# Interface mutations in a minibinder against a Bacteroides DUF4377 protein

The binder covered a mixed surface on its target, a DUF4377 domain-containing protein from Bacteroides: a hydrophobic N-terminal helix, a tryptophan-bearing loop, and a stretch of strands and loops with polar, charged and aromatic side chains. All structures and outcomes were computed, and none was confirmed by experiment.

Target sequence: MKTKNLFGILMLFLFTFASISCDKDDMTDKVETIKMYVSAETDTYIPWGSDTPVECMLIKEEGNSSYSKLPLNGIEGFVYKKGFEYTLKVEKTTLANPPADDSDVRYKLIEIITEQEK

Starting design, a helical minibinder of 93 residues: NIYIILKKIYYIIYIKLERLDKMKDKKFREEVRRNLYELKRNVPKGKRKRVQHAFFEIEGILDHIEEYEYEELYEAAETALELLEKMARIALQ

A model of the two together, with the target as the first chain:
């Protein structure tokens, strides 16, 4: 088991290296319209170079079963109100060649589908 | 070394694919969280924004894993492994 697990890790990381060298099909940005659930409850994260927690949203994209954290300003055009739960229609852009010090995912509000105080 | 930390987290999660019931254990969660914190401190300044979305997704999974059904745990683990692979690719650039 220990030797098998080590080979498994090596094989998986070798696949990662091979993927780095190849895929030209990702040369264009992906833009998609999705629905997004935003929780009435917030969470926190610690920004780079800080030891002070900062409040953030908890979101689920349509098709995902897992929460993700998102800064309160992480959806362009949307003003989050704590204590309200939302279903949003958002434009999600996944950049093929993001700037070196920028995120590869951006969200822009299209429409607030529902807004409900909890 | 960022690659050593990435390999360690990857291994910890990977072996739990055979024991999904143990993914909610406090010891597992604390071990993953500790290593994610160390990883975050070792990301080069020029790469931080590039990996930020992946950290948000992994932290969201980890901090809310107690709320997931059994079927969701497998998907969550696969997502976390894919995000670690993405961070490894970014770190190699």
């Amino acid at each position: 088991m220990k030797t098998k697990n080590l080979f498994g890790i090596l094989m998986l990381f070798l696949f990662t290296f091979a993927s780095i060298s190849c895929d030209k099909d990702d040369m264009t940005d992906k833009v998609e319209t999705i629905k997004m659930y935003v929780s009435a409850e917030t969470d926190t994260y610690i920004p780079w170079g800080s030891d002070t927690p900062v409040e953030c949203m908890l979101i689920k994209e349509e098709g995902n079963s897992s929460y993700s954290k998102l800064p309160l300003n992480g959806i362009e055009g949307f003003v989050y109100k704590k204590g309200f739960e939302y279903t949003l229609k958002v434009e999600k852009t996944t950049l093929a060649n993001p700037p070196a010090d920028d995120s590869d995912v951006r969200y822009k509000l299209i429409e607030i589908i529902t807004e409900q105080e909890k | 070394n960022i690659y050593i930390i990435l390999k360690k987290i990857y291994y910890i999660i990977y072996i739990k694919l055979e024991r999904l019931d143990k993914m909610k254990d406090k010891k597992f969660r604390e071990e993953v969280r500790r290593n994610l914190y160390e990883l975050k401190r070792n990301v080069p300044k020029g790469k931080r924004k590039r990996v930020q979305h992946a950290f948000f997704e992994i932290e969201g999974i980890l901090d809310h894993i107690e709320e997931y059904e059994y079927e969701e745990l497998y998907e969550a683990a696969e997502t976390a492994l894919e995000l670690l692979e993405k961070m490894a690719r970014i770190a190699l650039q």

Binder helix 3 supplied much of the interface, while helices 1 and 4 reached the target's hydrophobic helix. Each variant was built on and compared with the incumbent, the best design so far. Residues belong to the binder unless labelled as the target's.

## M23R

M23 lay in a loop and made no stable contact with the target. As a binder, M23R was predicted to be inferior to the starting design, which remained the incumbent. Arginine made no stable contact either, and Y10 gained one with target L10, so the contacts did not explain the decline.

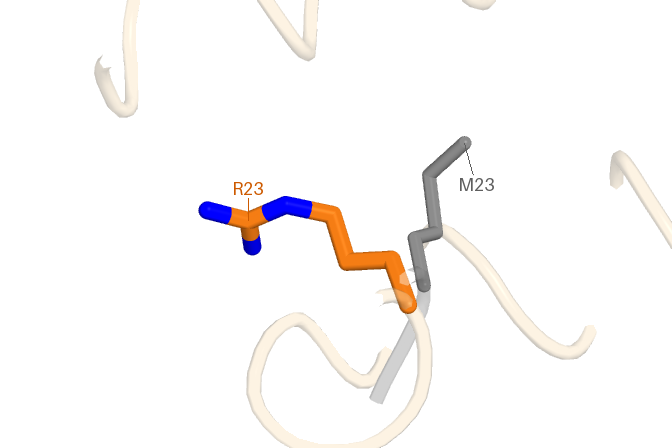
M23R, with the old side chain in gray and the new in orange; target residues, blue in other close-ups, are too distant to be drawn. Dashes in these pictures mark polar contacts in a single prediction; the description keeps to bonds found in a majority of the models.

## Y10L + D63Y

Y10 in helix 1 rested against target L12 and F13. D63 in helix 3 formed a salt bridge with target K69, near the like-charged target D43. The pair appeared to hurt predicted binding severely, and the variant could not be placed reliably. A smaller hydrophobic side chain, the missing charge, or both may have been responsible.

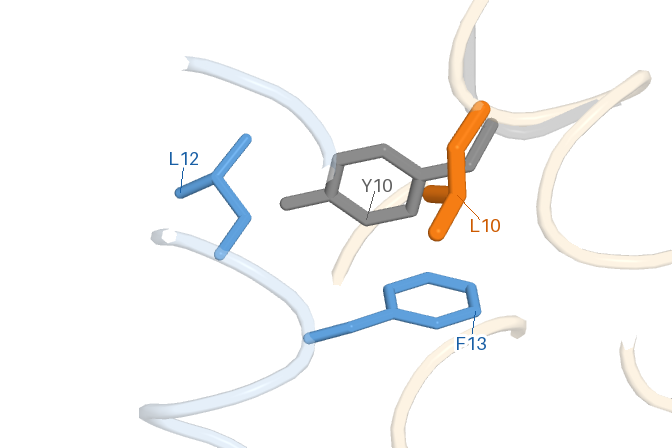
Y10L with target L12 and F13, the variant overlaid on the earlier design's pose.

## D63L + E85K

This variant replaced D63, the partner of target K69, with leucine and reversed the charge of E85, a helix 4 residue without stable target contacts. Were the binder to adopt both, the expected result would be a large loss of binding. Neither new residue engaged the target. F55 lost contact with target W48, and F56 lost both target P71 and its backbone hydrogen bond to target K69. Removing the salt bridge may have loosened helix 3, although the mutations were not separated.

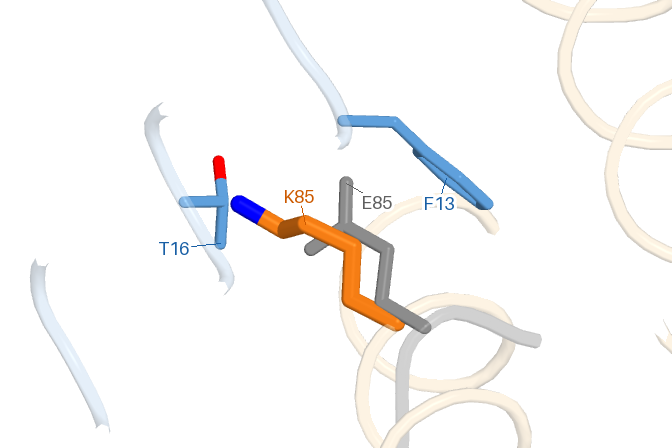
E85K with target F13 and T16.

## G60Q

G60 in helix 3 lay just within reach of target Y67, S68 and K69. In short, the prediction for G60Q was much worse. No dependable binding mode emerged. Glycine probably let the helix approach this segment more closely than glutamine could.

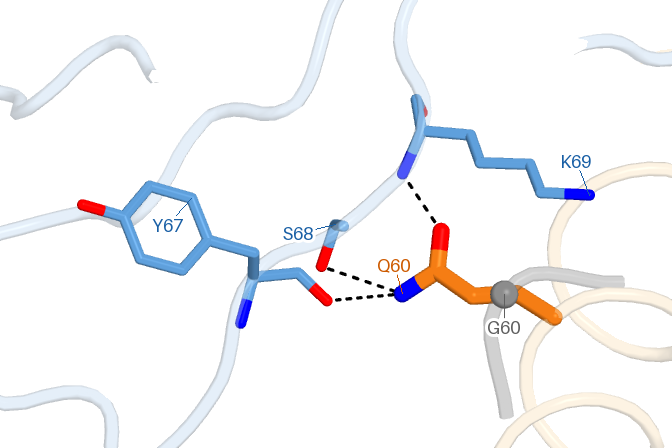
G60Q with target Y67, S68 and K69.

## D63P

Here D63, which paired with target K69, was changed alone. The variant's affinity was estimated to be far lower than the incumbent's, and its placement was uncertain. Proline both removes the charge and disrupts helical hydrogen bonding, so either effect could account for the result.

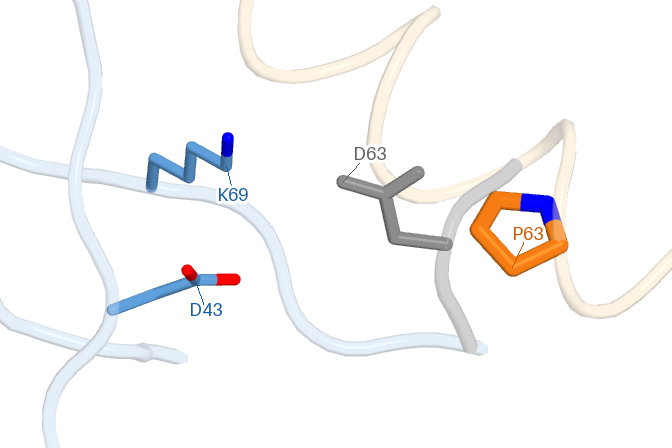
D63P with target D43 and K69.

## V43Q + E75F

Loop residue V43 lay against target W48, and E75 in helix 4 hydrogen-bonded to target S65. Modelled binding deteriorated sharply with the two mutations, leaving no well-defined complex. Phenylalanine cannot reproduce that hydrogen bond, and glutamine makes a nonpolar contact polar; either might have contributed.

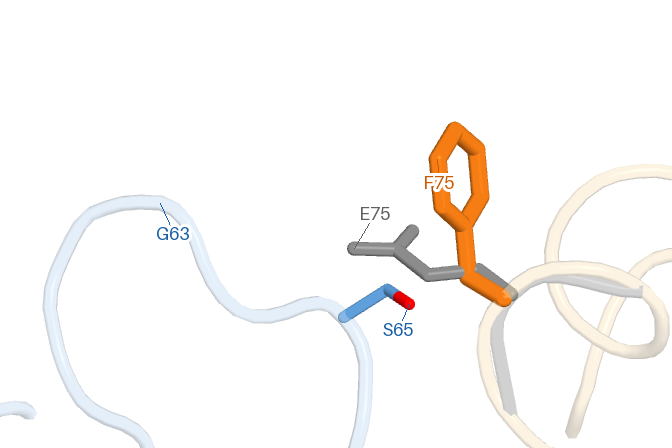
E75F with target G63 and S65, the variant overlaid on the earlier design's pose.

## F56H

F56 in helix 3 nestled among target Y45, K69 and P71, and its backbone hydrogen-bonded to that of target K69. F56H was predicted to make the binder far inferior to the incumbent. No reliable arrangement was found. The smaller, more polar histidine presumably suited this largely nonpolar site less well.

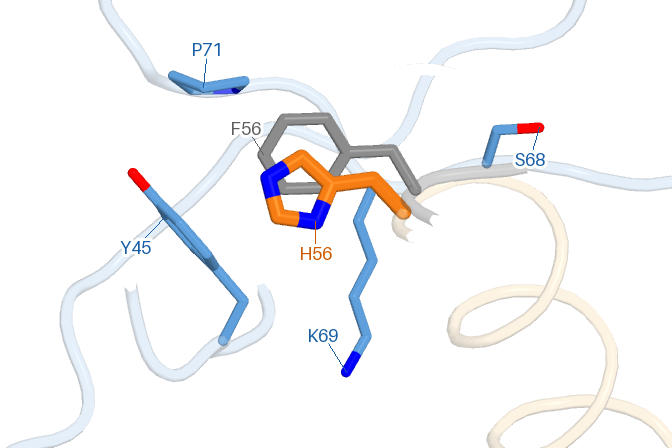
F56H with target Y45, S68, K69 and P71.

## E57Q + Y68E

E57 in helix 3 grazed target Y67 and S68. Loop residue Y68 contacted target S66 and hydrogen-bonded to the backbone of target Y67. Together the mutations seemed to harm computed binding greatly.

E68 contacted target S65 and hydrogen-bonded to target S66, while Q57 only brushed target N64 and S68. The binder shifted, losing the V43 contact and Q52 hydrogen bond with target W48, as well as the F56 backbone bond. The new interactions apparently did not compensate.

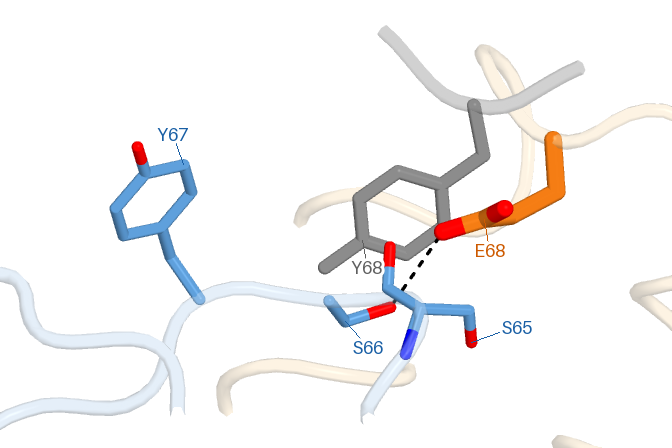
Y68E with target S65, S66 and Y67.

## E85V

E85 in helix 4 had no persistent partner on the target. With valine in its place, a large loss of binding was expected. V85 reached target F15, but Q52 lost its hydrogen bond to target W48, and the F56 backbone bond and E59 contact with target K69 disappeared. The new hydrophobic contact may have drawn the binder away from a better fit along helix 3.

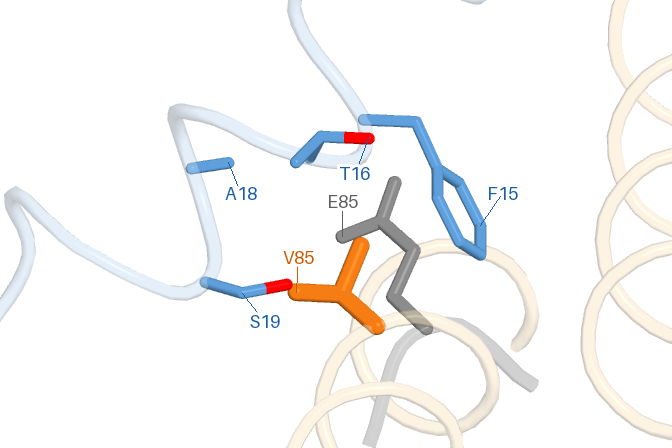
E85V with target F15, T16, A18 and S19.

## V43Y + R48I

V43 in the loop and R48 in helix 3 both leaned on target W48. The computed verdict on this pair was much worse, and the complex was poorly defined. Branched isoleucine may have been a poor substitute for arginine, which can lie along an aromatic ring, but the tyrosine could also have contributed.

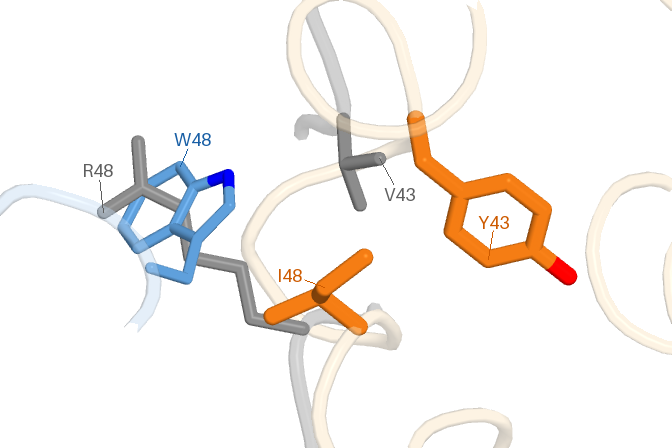
V43Y and R48I with target W48.

## E72Q

E72 in helix 4 sat against target S65. The affinity of E72Q was estimated to be lower than the incumbent's. Glutamine kept only a marginal contact with that serine, and target K69 lost the F56 backbone bond, the E59 contact and the D63 salt bridge. E57 also approached the like-charged target E61. A conservative mutation thus seemed to disturb the neighbouring helix's fit.

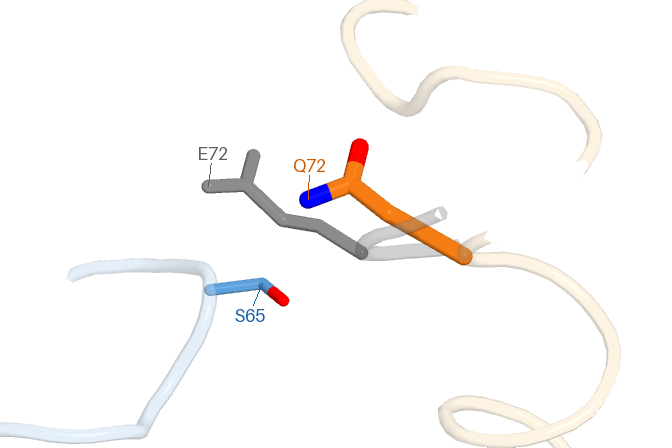
E72Q with target S65.

## V43F + E85K

This variant enlarged V43, which touched target W48, and placed lysine at the unengaged E85. Predicted binding held about steady, and the starting design remained the incumbent.

Neither new side chain made a stable contact. The binder shifted, gaining an H53 contact with target Y107 and a G60 backbone hydrogen bond to target S66. These may have offset losses that included the F56 backbone bond and the V51 contact with target W48. The result also suggested, without proving, that D63L had been the costlier half of D63L + E85K.

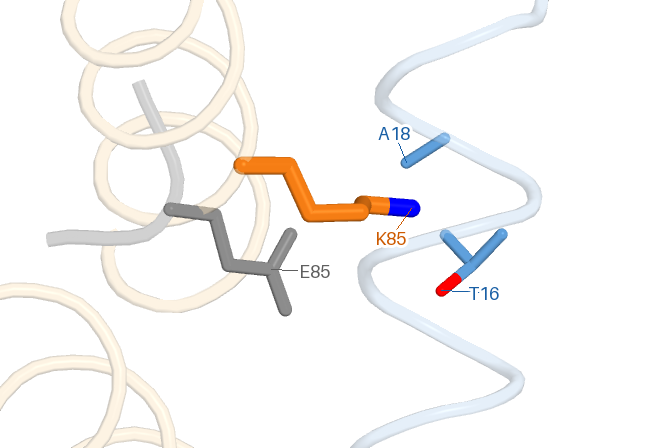
E85K with target T16 and A18.

## L6N + K86Y

L6 in helix 1 lightly touched target F13, and K86 in helix 4 formed a salt bridge with target D104. The variant was modelled as a far weaker binder than the incumbent and had no trustworthy placement. Plausible causes were the loss of that charge pair and a polar asparagine unsettling helix 1.

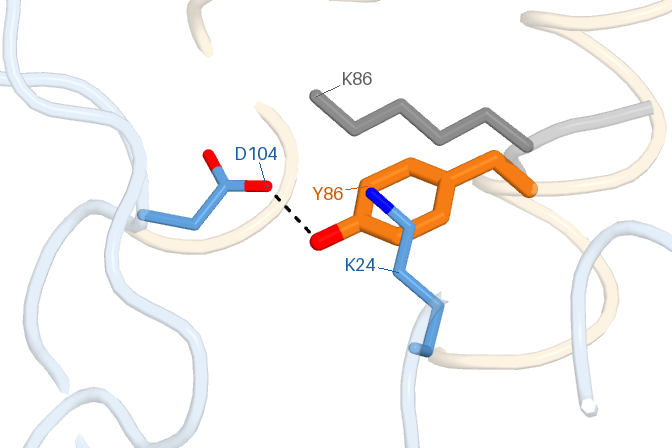
K86Y with target K24 and D104.

## D63E + K86E

These mutations lengthened D63, the partner of target K69, and reversed the charge of K86, the partner of target D104. They appeared to damage predicted binding badly, and the binder's position was unresolved. Repulsion between E86 and target D104 was a likely factor, although the extra length at position 63 could not be excluded.

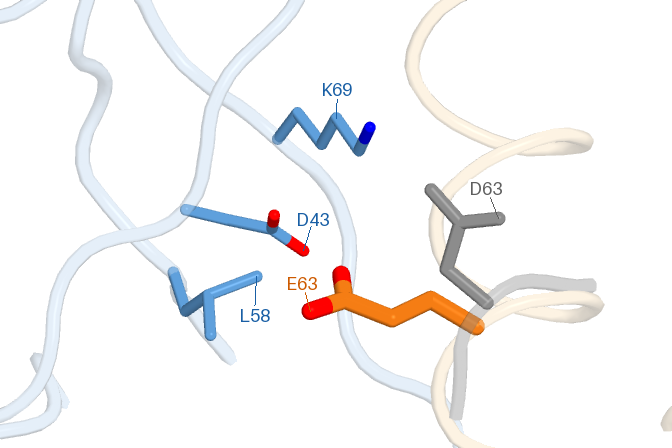
D63E with target D43, L58 and K69, the variant overlaid on the earlier design's pose.

## L83A

L83 in helix 4 made no lasting contact with the target. Adopting L83A was expected to improve binding, and this variant became the incumbent. Alanine made no stable contact either, but nearby K86 now rested against its salt-bridge partner, target D104. Removing bulk may have let helix 4 settle more favorably.

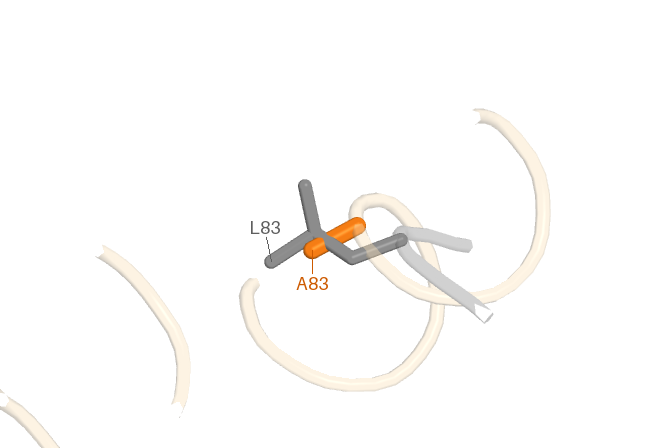
L83A, with no target residue near enough to be drawn.

## F55I + Y68L

Both mutations were made on the L83A incumbent. F55 in helix 3 lay against target W48, while Y68 contacted target S66 and hydrogen-bonded to the backbone of target Y67. In a word, the prediction was better, and both were carried forward.

I55 kept the contact with target W48, whereas L68 only skimmed target S65 and S66. Helix 3 gained an E59 salt bridge with target K69, an E57 backbone hydrogen bond to target S68 and a D63 contact with target D43. Hydrogen bonds from K40 and I61 to the target backbone were lost, as was the R50 contact with target A100. The smaller side chains perhaps let helix 3 sit closer to the target strands, though neither mutation could be credited alone.

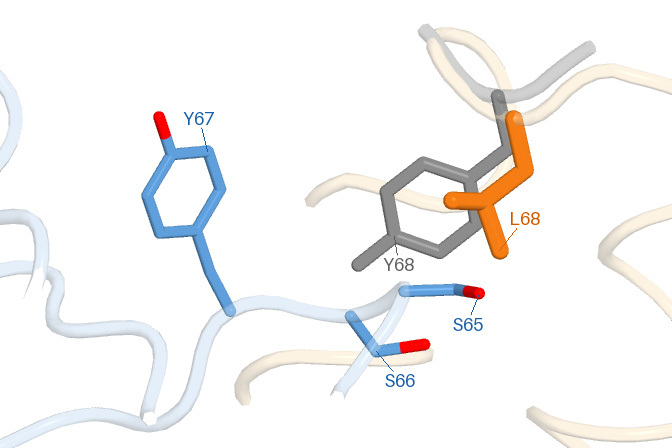
Y68L with target S65, S66 and Y67.

## F55I + Y68L + L83A

The best design overall carried these three mutations. It was predicted to bind far better than the starting design, with a confidently modelled interface.

Final sequence: NIYIILKKIYYIIYIKLERLDKMKDKKFREEVRRNLYELKRNVPKGKRKRVQHAIFEIEGILDHIEELEYEELYEAAETALEALEKMARIALQ

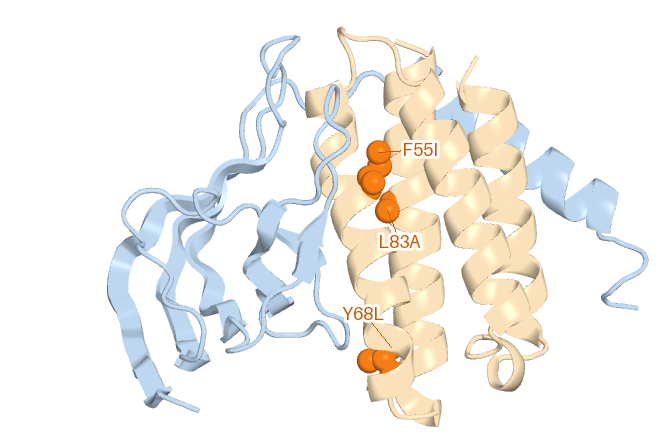
The final complex, with the target in pale blue, the binder in pale orange and the side chains of I55, L68 and A83 as orange spheres.

## What the predictions favored

The predictions favored a helix 3 lying close along target Y67 to K69, with phenylalanine at binder position 56, glycine at 60, and acidic residues at 59 and 63 to pair with target K69. Every variant that altered D63 fared much worse, although only proline was tested alone. In the final design, K40, R48 and I55 surrounded target W48, E72 and E75 met target S65, and K86 paired with target D104. Tyrosines on helix 1 covered the target's hydrophobic helix.

Predicted gains came with smaller aliphatic side chains, at position 83 alone and at 55 and 68 together. The predictions argued against a bulky residue at 60, a polar ring at 56, proline at 63, a neutral amide at 72 and combinations that removed the positive charge at 86. They also disfavored M23R and E85V, so a position without target contacts could not be assumed free to change.